Interviewer: The target is a rhodanese domain-containing protein from Candidatus Thiomargarita nelsonii, possibly just one domain of it: MSKFCQRVVVLFLFASITACGGVKSDDLPEKQRTVLGLYLTAQEAYKLAKKGGNKIMFDVRTPAEAEKGSPRFAINVPILIREKEDNRVVFNTKFVPTIKEKLKKKGLNEQSVIIMISNEGKRSARAVNTLAKKEYQKVYNVVEGFIGWKKKNLPLSD
The starting binder is a nanobody of 121 residues: QVQLQESGGGLVQAGGSLRLSCAASRSTSNIDETNWYRQPPGMQRELVATIFSNGVTDYADSVKGRFTISRDRARNTVYLQMNSLKPEDTGVYYCNAERLSGRSGRDLDYWGQGTQVTVSS

Co-folded model of the target and the binder:
């Protein structure tokens, strides 16, 4: 799907910046697309989150999914939650306030690089678009999701 | 398996209204969200409106204030009320229902066949 050109450019800060064939919206199924058009492979997300600094990764899957295994460096903030009363899966109306709280605790803000990962890139695309409506501009969707993360044997959280 | 059938499309003059229906063949109690997409001529399909199982709704900016998504659980039907229609709203409208697995497996989703909406100037 995506090329490693961006990773090579990141590893060599002063390498000539060329138009690499990164993941583009037109190459994705519609449910993985975001209004910001910013995408990462699972490998790219891992390397970016590992650098730390002005970056943060959120796992937007349910807490139950995250407990069974989650990407290393990700903080679980679910976009959908399971209601106790009838066990249905519903939209988490506290999603944006919770993201803001987690950013603040890390000394980050709306201008920070935010990486969203879900199971297969769909819920995370929704999460990106939710933040975009609140004027966030540097929010990336991990298009391969946690399925891709595991397929590449990337590190998990304990 | 859930089968979705759209209806209510047609030809309408600009400024007019249409109501689309998406009828499901079975109970949708385990469906987490229902979406309307549209495919304008020569363009890729785009999300128009969403209704979640808890009744929360969301809209594309291009249709906000003009379109309303709603649900009748007794009839297993989701509606899209389209008011103040513009020629830009022309396209094939698709109903989509999604059930999240809640596990590492793939989510399940279902698509209707689509219904044509043509808005003449």
């Amino acid at each position: 799907m995506s090329k490693f050109c961006q990773r090579v450019v990141v590893l060599f800060l002063f390498a000539s910046i060329t138009a690499c064939g990164g993941v583009k919206s037109d190459d994705l199924p519609e449910k993985q697309r975001t209004v910001l058009g910013l995408y990462l492979t699972a490998q790219e997300a891992y390397k970016l989150a590992k650098k730390g600094g002005n970056k943060i990764m959120f796992d937007v899957r349910t807490p139950a999914e995250a407990e069974k295994g989650s990407p290393r460096f990700a903080i679980n903030v679910p976009i959908l939650i399971r209601e106790k009363e009838d066990n249905r899966v519903v939209f988490n109306t506290k999603f944006v306030p919770t993201i803001k709280e987690k950013l603040k605790k890390k000394g980050l803000n709306e201008q920070s690089v935010i990486i969203m990962i879900s199971n297969e890139g769909k819920r995370s695309a929704r999460a990106v678009n939710t933040l975009a409506k609140k004027e966030y501009q540097k929010v990336y969707n991990v298009v391969e999701g946690f399925i891709g993360w595991k397929k590449k044997n990337l590190p998990l959280s304990d | 398996q859930v089968q979705l059938q759209e209806s209510g499309g047609g030809l309408v003059q600009a400024g007019g209204s249409l109501r689309l229906s998406c009828a499901a063949s079975r109970s949708t109690s385990n469906i987490d969200e229902t979406n309307w997409y549209r495919q304008p001529p020569g363009m890729q399909r785009e999300l128009v409106a969403t209704i979640f199982s808890n009744g929360v709704t969301d809209y594309a900016d291009s249709v906000k204030g003009r379109f309303t998504i709603s649900r009748d659980r007794a009839r297993n039907t989701v509606y899209l009320q389209m008011n103040s229609l513009k020629p830009e709203d022309t396209g094939v409208y698709y109903c989509n229902a999604e059930r999240l697995s809640g596990r590492s497996g793939r989510d399940l989703d279902y698509w209707g066949q689509g219904t044509q909406v043509t808005v003449s100037s």
What does the site look like?

Designer: Target helices supply charged residues, including Glu30, Lys31, Lys122, Arg123, Arg126 and Lys133. Strands contribute Leu80, Arg82 and the stretch from Arg88 to Phe91, and a loop adds Asn119 and Glu120. Numbering runs sequentially along each chain, with no antibody scheme. Every structure and outcome here is computed, and nothing has been measured.

Interviewer: The first trial is V56I, in the binder's CDR2. How does it fare?

Designer: It comes out behind in the prediction. Isoleucine adds one carbon to valine, but neither version settles into a reliable pose, so contacts cannot explain the difference. The starting design remains the current lead.

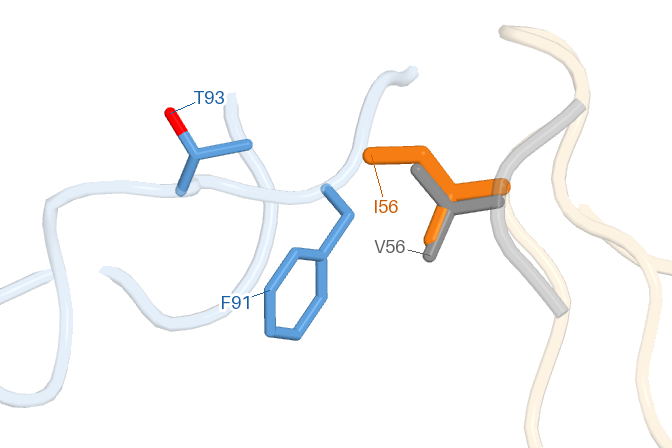
V56I near the target's Phe91 and Thr93, with the old side chain in gray, the new one in orange and target residues in blue. Only one of the repeated predictions is pictured each time, with dashes for its possible hydrogen bonds; the discussion ignores those that don't recur across predictions.

Interviewer: What about G102T, in CDR3?

Designer: It is favored by the calculation and becomes the current lead. The complex now has a credible pose, with the binder's Thr102 grazing the target's Arg82 and Asn87. Such light contact explains little, though replacing a flexible glycine may steady the loop.

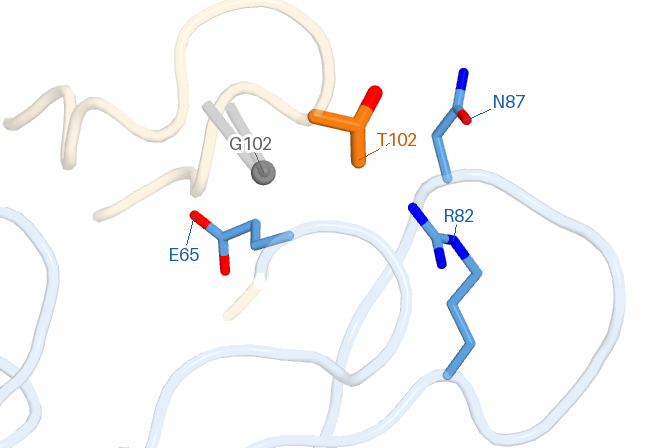
G102T with the target's Glu65, Arg82 and Asn87.

Interviewer: Next is D32Y, in CDR1.

Designer: Predicted affinity increases, and the substitution is kept. The binder's Asp32 rests against the target's Val89 and hydrogen-bonds to its backbone. Tyrosine gives up that bond but covers both Val89 and Leu80, a hydrophobic pair that probably suits a ring better than a charge.

Elsewhere, the binder's Ser53 picks up a bond to the Val89 backbone, Ser29 meets the target's Arg88, and Tyr37 bonds to the target's Lys31. The binder's Asp109 and Trp111 lose contacts in the Glu30 and Lys31 patch.

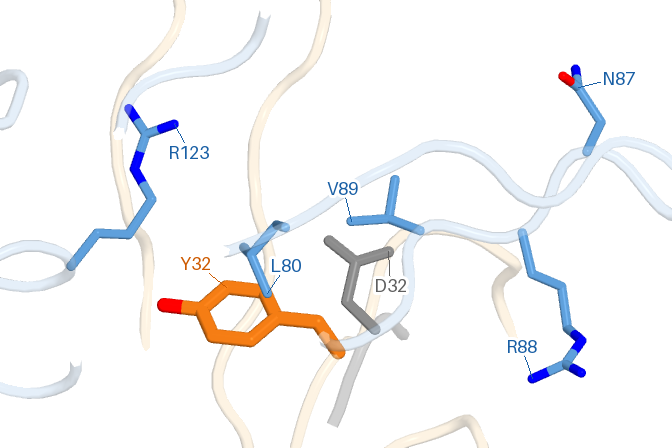
D32Y with the target's Leu80, Arg88 and Val89.

Interviewer: And Y32I together with N35S, both in CDR1?

Designer: That variant is expected to be a much weaker binder, so both are dropped. In the current lead, Tyr32 covers the target's Leu80 and Val89, while Asn35 only brushes its Lys31 and Arg126. The variant has no dependable pose. Isoleucine may be too short to replace the ring, but the serine could also be responsible.

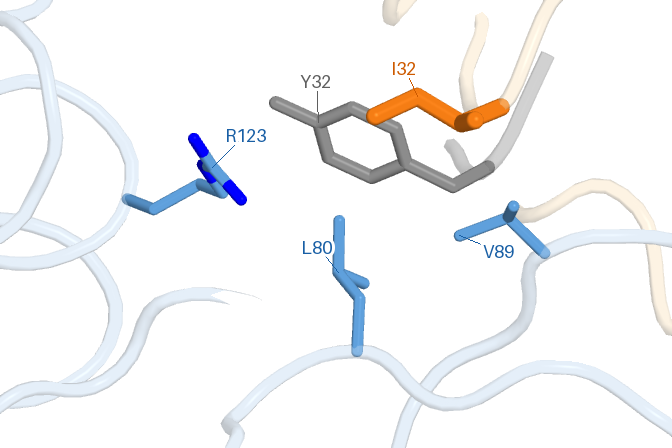
Y32I with the target's Leu80, Val89 and Arg123.

Interviewer: What happens with G105Y and R106G, in CDR3?

Designer: The pair is disfavored by the calculation and is set aside. The binder's Gly105 hydrogen-bonds through its backbone to the target's Asn119 and Arg123, whereas tyrosine lies against Ala64 and Glu65 without those bonds. Removing the Arg106 side chain also reduces its packing against the target's Glu120 to a faint touch. Either loss could matter.

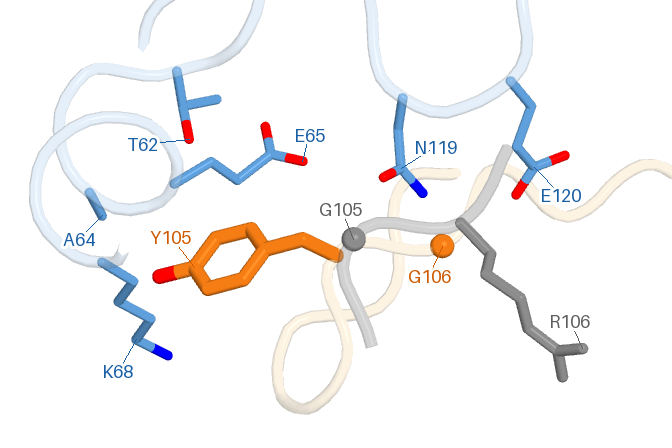
G105Y and R106G with the target's Ala64, Glu65, Asn119 and Glu120.

Interviewer: How about D109E, further along CDR3?

Designer: It is predicted to be harmless but no help, and Asp109 stays. The aspartate hardly reaches the target's Lys31 and Lys122, while the longer glutamate forms a salt bridge with Lys122. Perhaps pairing two flexible side chains costs about as much as it returns.

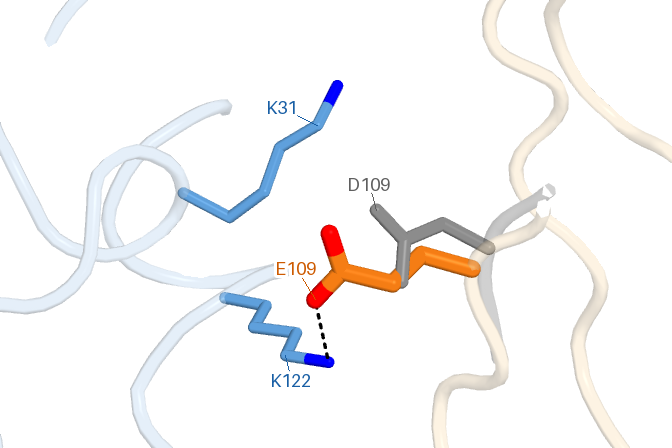
D109E with the target's Lys31 and Lys122.

Interviewer: What does G105L do on its own?

Designer: Predicted affinity decreases, so glycine stays. Leucine leans on the target's Glu65 and keeps the backbone bond to Asn119, but loses the one to Arg123. The binder's Ser29 also slips off the target's Arg88. I infer that having no side chain lets this part of the loop reach both backbone partners.

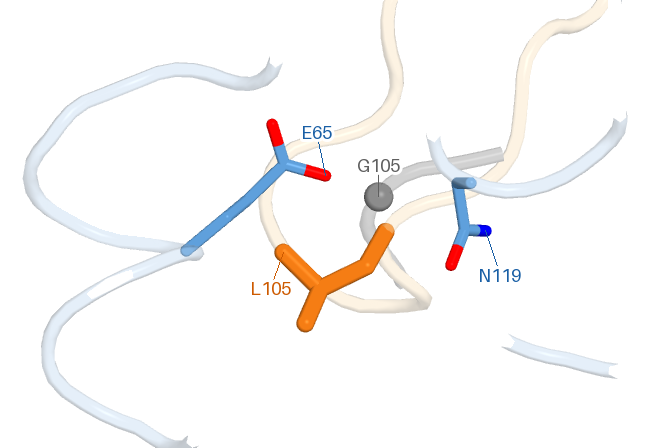
G105L with the target's Glu65 and Asn119.

Interviewer: Over in CDR2, what about S53Q?

Designer: It comes out ahead in the prediction and joins the current lead. The binder's Ser53 has hydrogen bonds with the target's Arg88 and Val89, while the longer glutamine lies along Arg88 and Val90. Although the binder's Ser29 loses its packing on Arg88, its Thr50 now bonds to the target's Arg126, Val56 meets Phe91, and Trp111 meets Glu30. The benefit may come from CDR2 seating better as a whole.

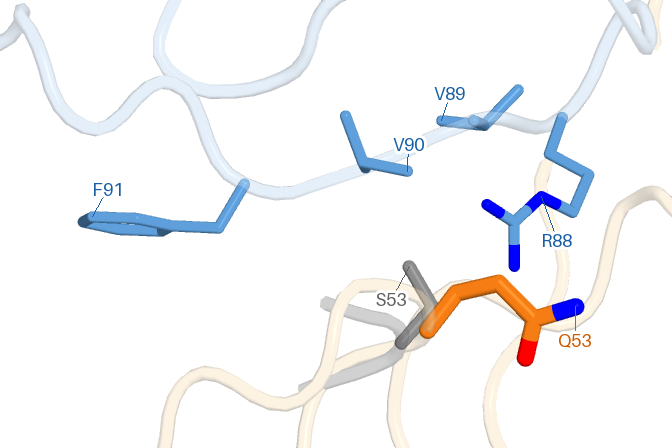
S53Q with the target's strand from Arg88 to Phe91.

Interviewer: Then come R106S and D107K together, in CDR3.

Designer: They are predicted to be very harmful, and neither is kept. In the current lead, Arg106 forms a salt bridge with the target's Glu120. Asp107, though itself close to Glu120, forms another with Arg123 and bonds through its backbone to Glu120 and Lys122.

The variant yields no trustworthy pose. It removes both charge partners and would put a lysine beside the target's positive Lys122 and Arg123. That is a plausible cause, but the two substitutions cannot be judged separately.

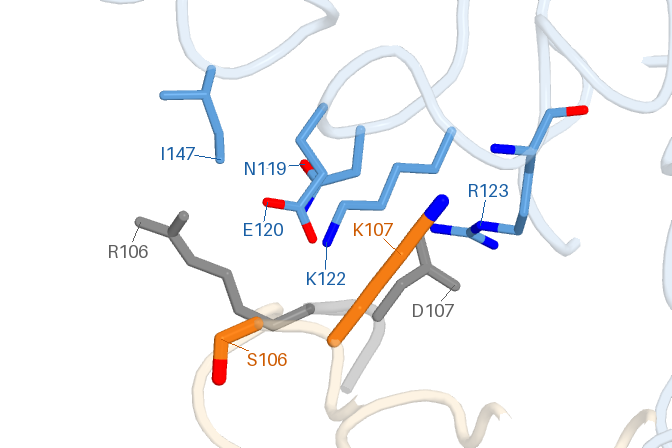
D107K and R106S, laid onto the earlier design's pose, with the target's Glu120, Lys122 and Arg123.

Interviewer: How does S29N, in CDR1, turn out?

Designer: It is expected to be a stronger binder and is carried forward. The binder's Ser29 only skims the target's Arg88, whereas asparagine hydrogen-bonds to it. The extra reach and an amide oxygen suited to accepting a bond from arginine probably account for the gain.

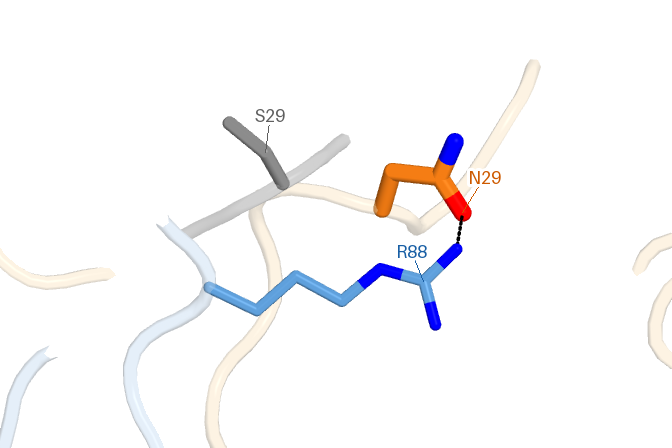
S29N with the target's Arg88.

Interviewer: And D58N, at the end of CDR2?

Designer: Predicted affinity decreases sharply, so aspartate stays. The binder's Asp58 forms salt bridges with the target's Arg126 and Lys133. Asparagine has nearly the same shape but no charge, and retains only a glancing contact with Lys133. The binder also loses the bonds from Asn29 to Arg88 and from Thr50 to Arg126, while regaining one from Tyr37 to Lys31. With size so well matched, the missing charge is the likely explanation.

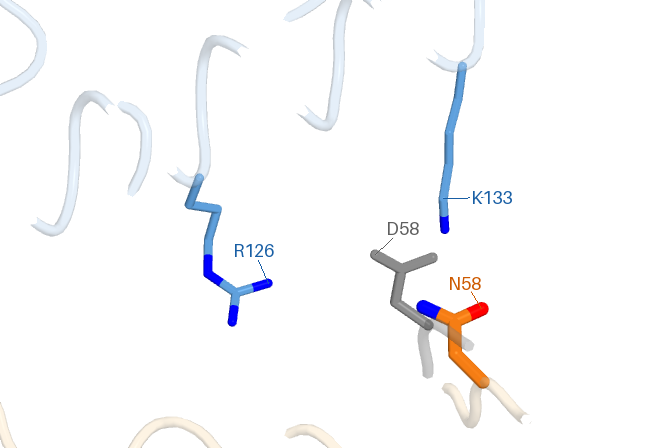
D58N with the target's Arg126 and Lys133.

Interviewer: What about T102Y, in CDR3?

Designer: Predicted affinity is essentially unchanged, and the current lead keeps threonine. Tyrosine turns a slight contact with the target's Arg82 into real packing. Aromatic rings often sit well against arginine, but here the added contact seems to bring no net benefit.

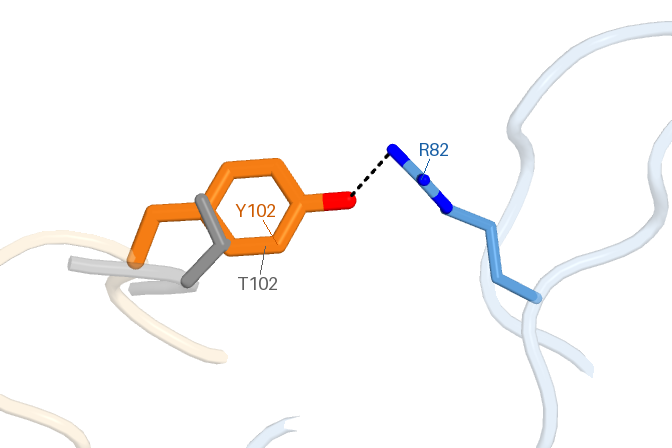
T102Y with the target's Arg82.

Interviewer: Next, N54M in CDR2 is combined with G105E in CDR3.

Designer: The combination comes out far behind in the prediction and is dropped. Methionine keeps Asn54's packing against the target's Val90 but cannot make its hydrogen bond to the Phe91 backbone. Glutamate at 105 loses the backbone bond to the target's Arg123 and sits against Glu65, where like charges should repel.

The binder's Asn29 trades its Arg88 bond for other contacts from Asn87 to Val89, Thr50 loses its bond to Arg126, and Tyr37 stops packing against Lys31. Both substitutions are plausible culprits.

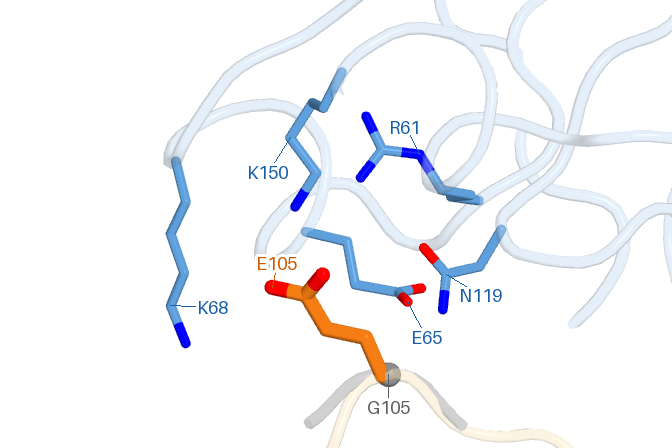
G105E with the target's Glu65, Lys68 and Asn119.

Interviewer: What do G55D in CDR2 and T102S in CDR3 do together?

Designer: The calculation favors them, and both enter the current lead. The contacts say little about why. Binder position 55 has no lasting contact with the target before or after, and serine at 102 grazes Arg82 just as threonine does. The binder's Tyr37 regains its bond to the target's Lys31, but that bond also appears in the disfavored D58N variant. Neither substitution can take the credit alone.

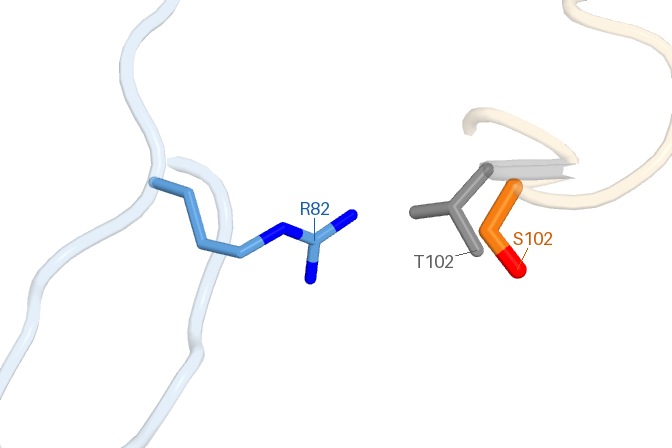
T102S with the target's Arg82.

Interviewer: And N54F by itself, in CDR2?

Designer: It is strongly disfavored by the calculation, so asparagine stays. Phenylalanine rests against the target's Glu83 and Val90 but, like methionine, forfeits the bond to the Phe91 backbone. Its binder neighbors suffer too: Thr50 loses its bond to Arg126, and Gln53 and Val56 lose their packing against Arg88 and Phe91. New links from the binder's Gln44 to Asp26 and Asp109 to Lys122 do not compensate. Asn54's bond probably helps hold CDR2 in place.

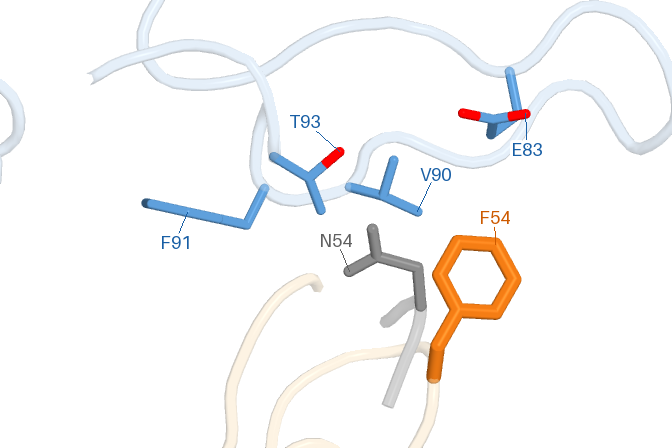
N54F with the target's Glu83, Val90 and Phe91.

Interviewer: Staying in CDR2, how about F52W?

Designer: It comes out level in the prediction and is not adopted. The binder's Phe52 sits against the target's Phe91 and Arg126. Tryptophan keeps both contacts and also reaches Leu80, so there appears to be room for a larger ring but little reward for it.

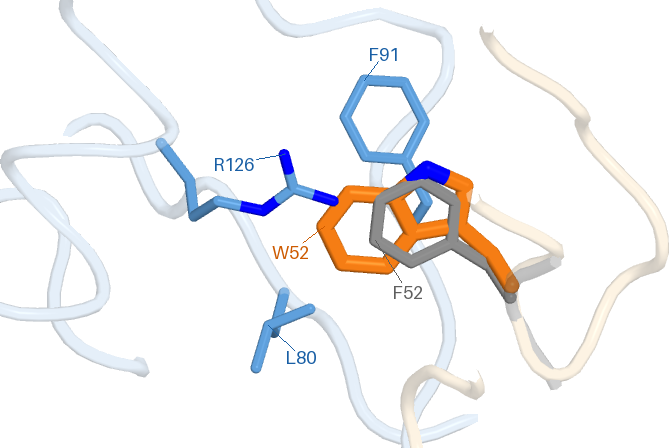
F52W with the target's Leu80, Phe91 and Arg126.

Interviewer: And F52Y?

Designer: That is predicted to be harmless, with no gain, so phenylalanine stays. Tyrosine contacts the target's Leu80 and Phe91, and hydrogen-bonds to Arg126 in place of packing against it. At the target's Lys31, a salt bridge from the binder's Asp109 replaces the bond from Tyr37. These exchanges seem to balance.

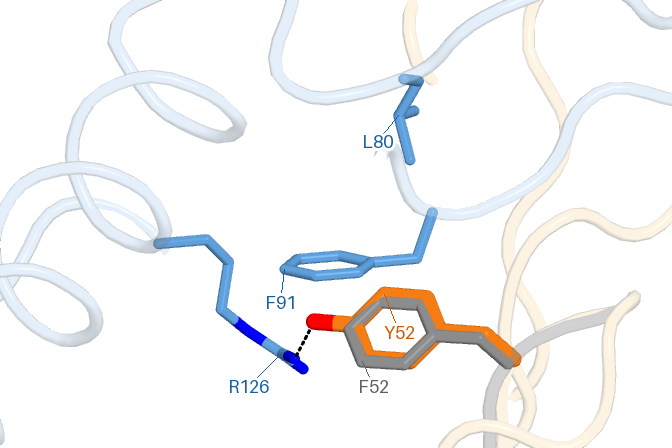
F52Y with the target's Leu80, Phe91 and Arg126.

Interviewer: What about F52D?

Designer: It is expected to be a weaker binder and is not kept. Aspartate still touches the target's Phe91 but loses Arg126, despite their opposite charges, and the pose moves. The binder's Asn29 gains contacts from Asp86 to Arg88, while Tyr37 loses its packing on Glu30 and Lys31, and Arg45 loses its salt bridge with Glu30. Since all three aromatic residues fare alike, a broad ring is probably what this position needs.

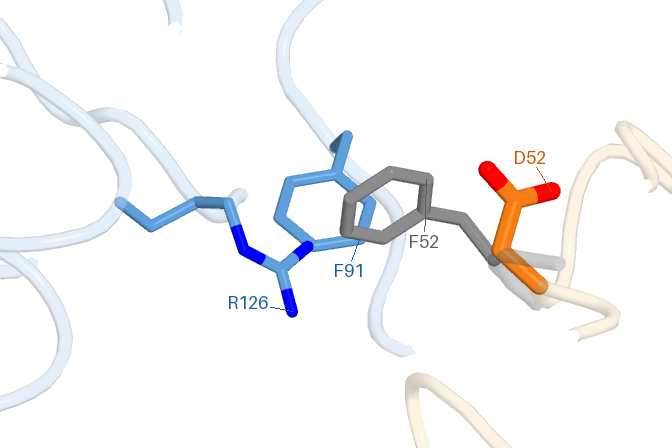
F52D with the target's Phe91 and Arg126.

Interviewer: Which design is best overall?

Designer: The one carrying S29N, D32Y, S53Q, G55D and G102S, the last by way of threonine. It comes out far ahead of the start in the prediction, with a confidently modelled interface.
Its sequence is: QVQLQESGGGLVQAGGSLRLSCAASRSTNNIYETNWYRQPPGMQRELVATIFQNDVTDYADSVKGRFTISRDRARNTVYLQMNSLKPEDTGVYYCNAERLSSRSGRDLDYWGQGTQVTVSS

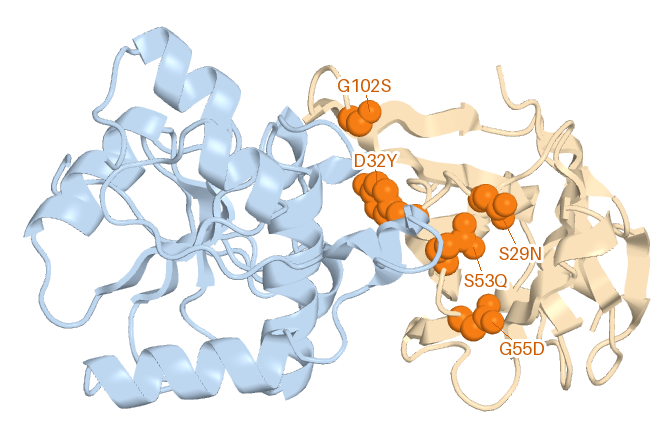
The whole final complex, with the target in pale blue, the binder in pale orange and side chains that differ from the start as orange spheres.

Interviewer: So what does this target want from a binder?

Designer: Along the target's strands, the predictions favor aromatic rings at binder positions 32 and 52, covering Leu80, Val89 and Phe91. They also favor amide side chains: Asn29 near Arg88, Gln53 along Arg88 and Val90, and Asn54 bonding to the Phe91 backbone.

Around the helices, they favor complementary charges, most clearly the binder's Asp58 between Arg126 and Lys133. In CDR3, they favor glycine at 105 and, as a pair, Arg106 and Asp107 facing the target's Glu120 and Arg123. The final model also pairs the binder's Glu33 with Arg126, Arg45 with Glu30, and Glu98 with Lys31, though no trial tests those positions.

The calculations argue against neutralizing Asp58, putting a hydrophobic side chain at 54, adding bulk at 105, replacing the ring at 52 with aspartate, or removing both native charges at 106 and 107. Positions 102 and 109 tolerate the larger side chains tried, but their extra contacts bring no predicted gain.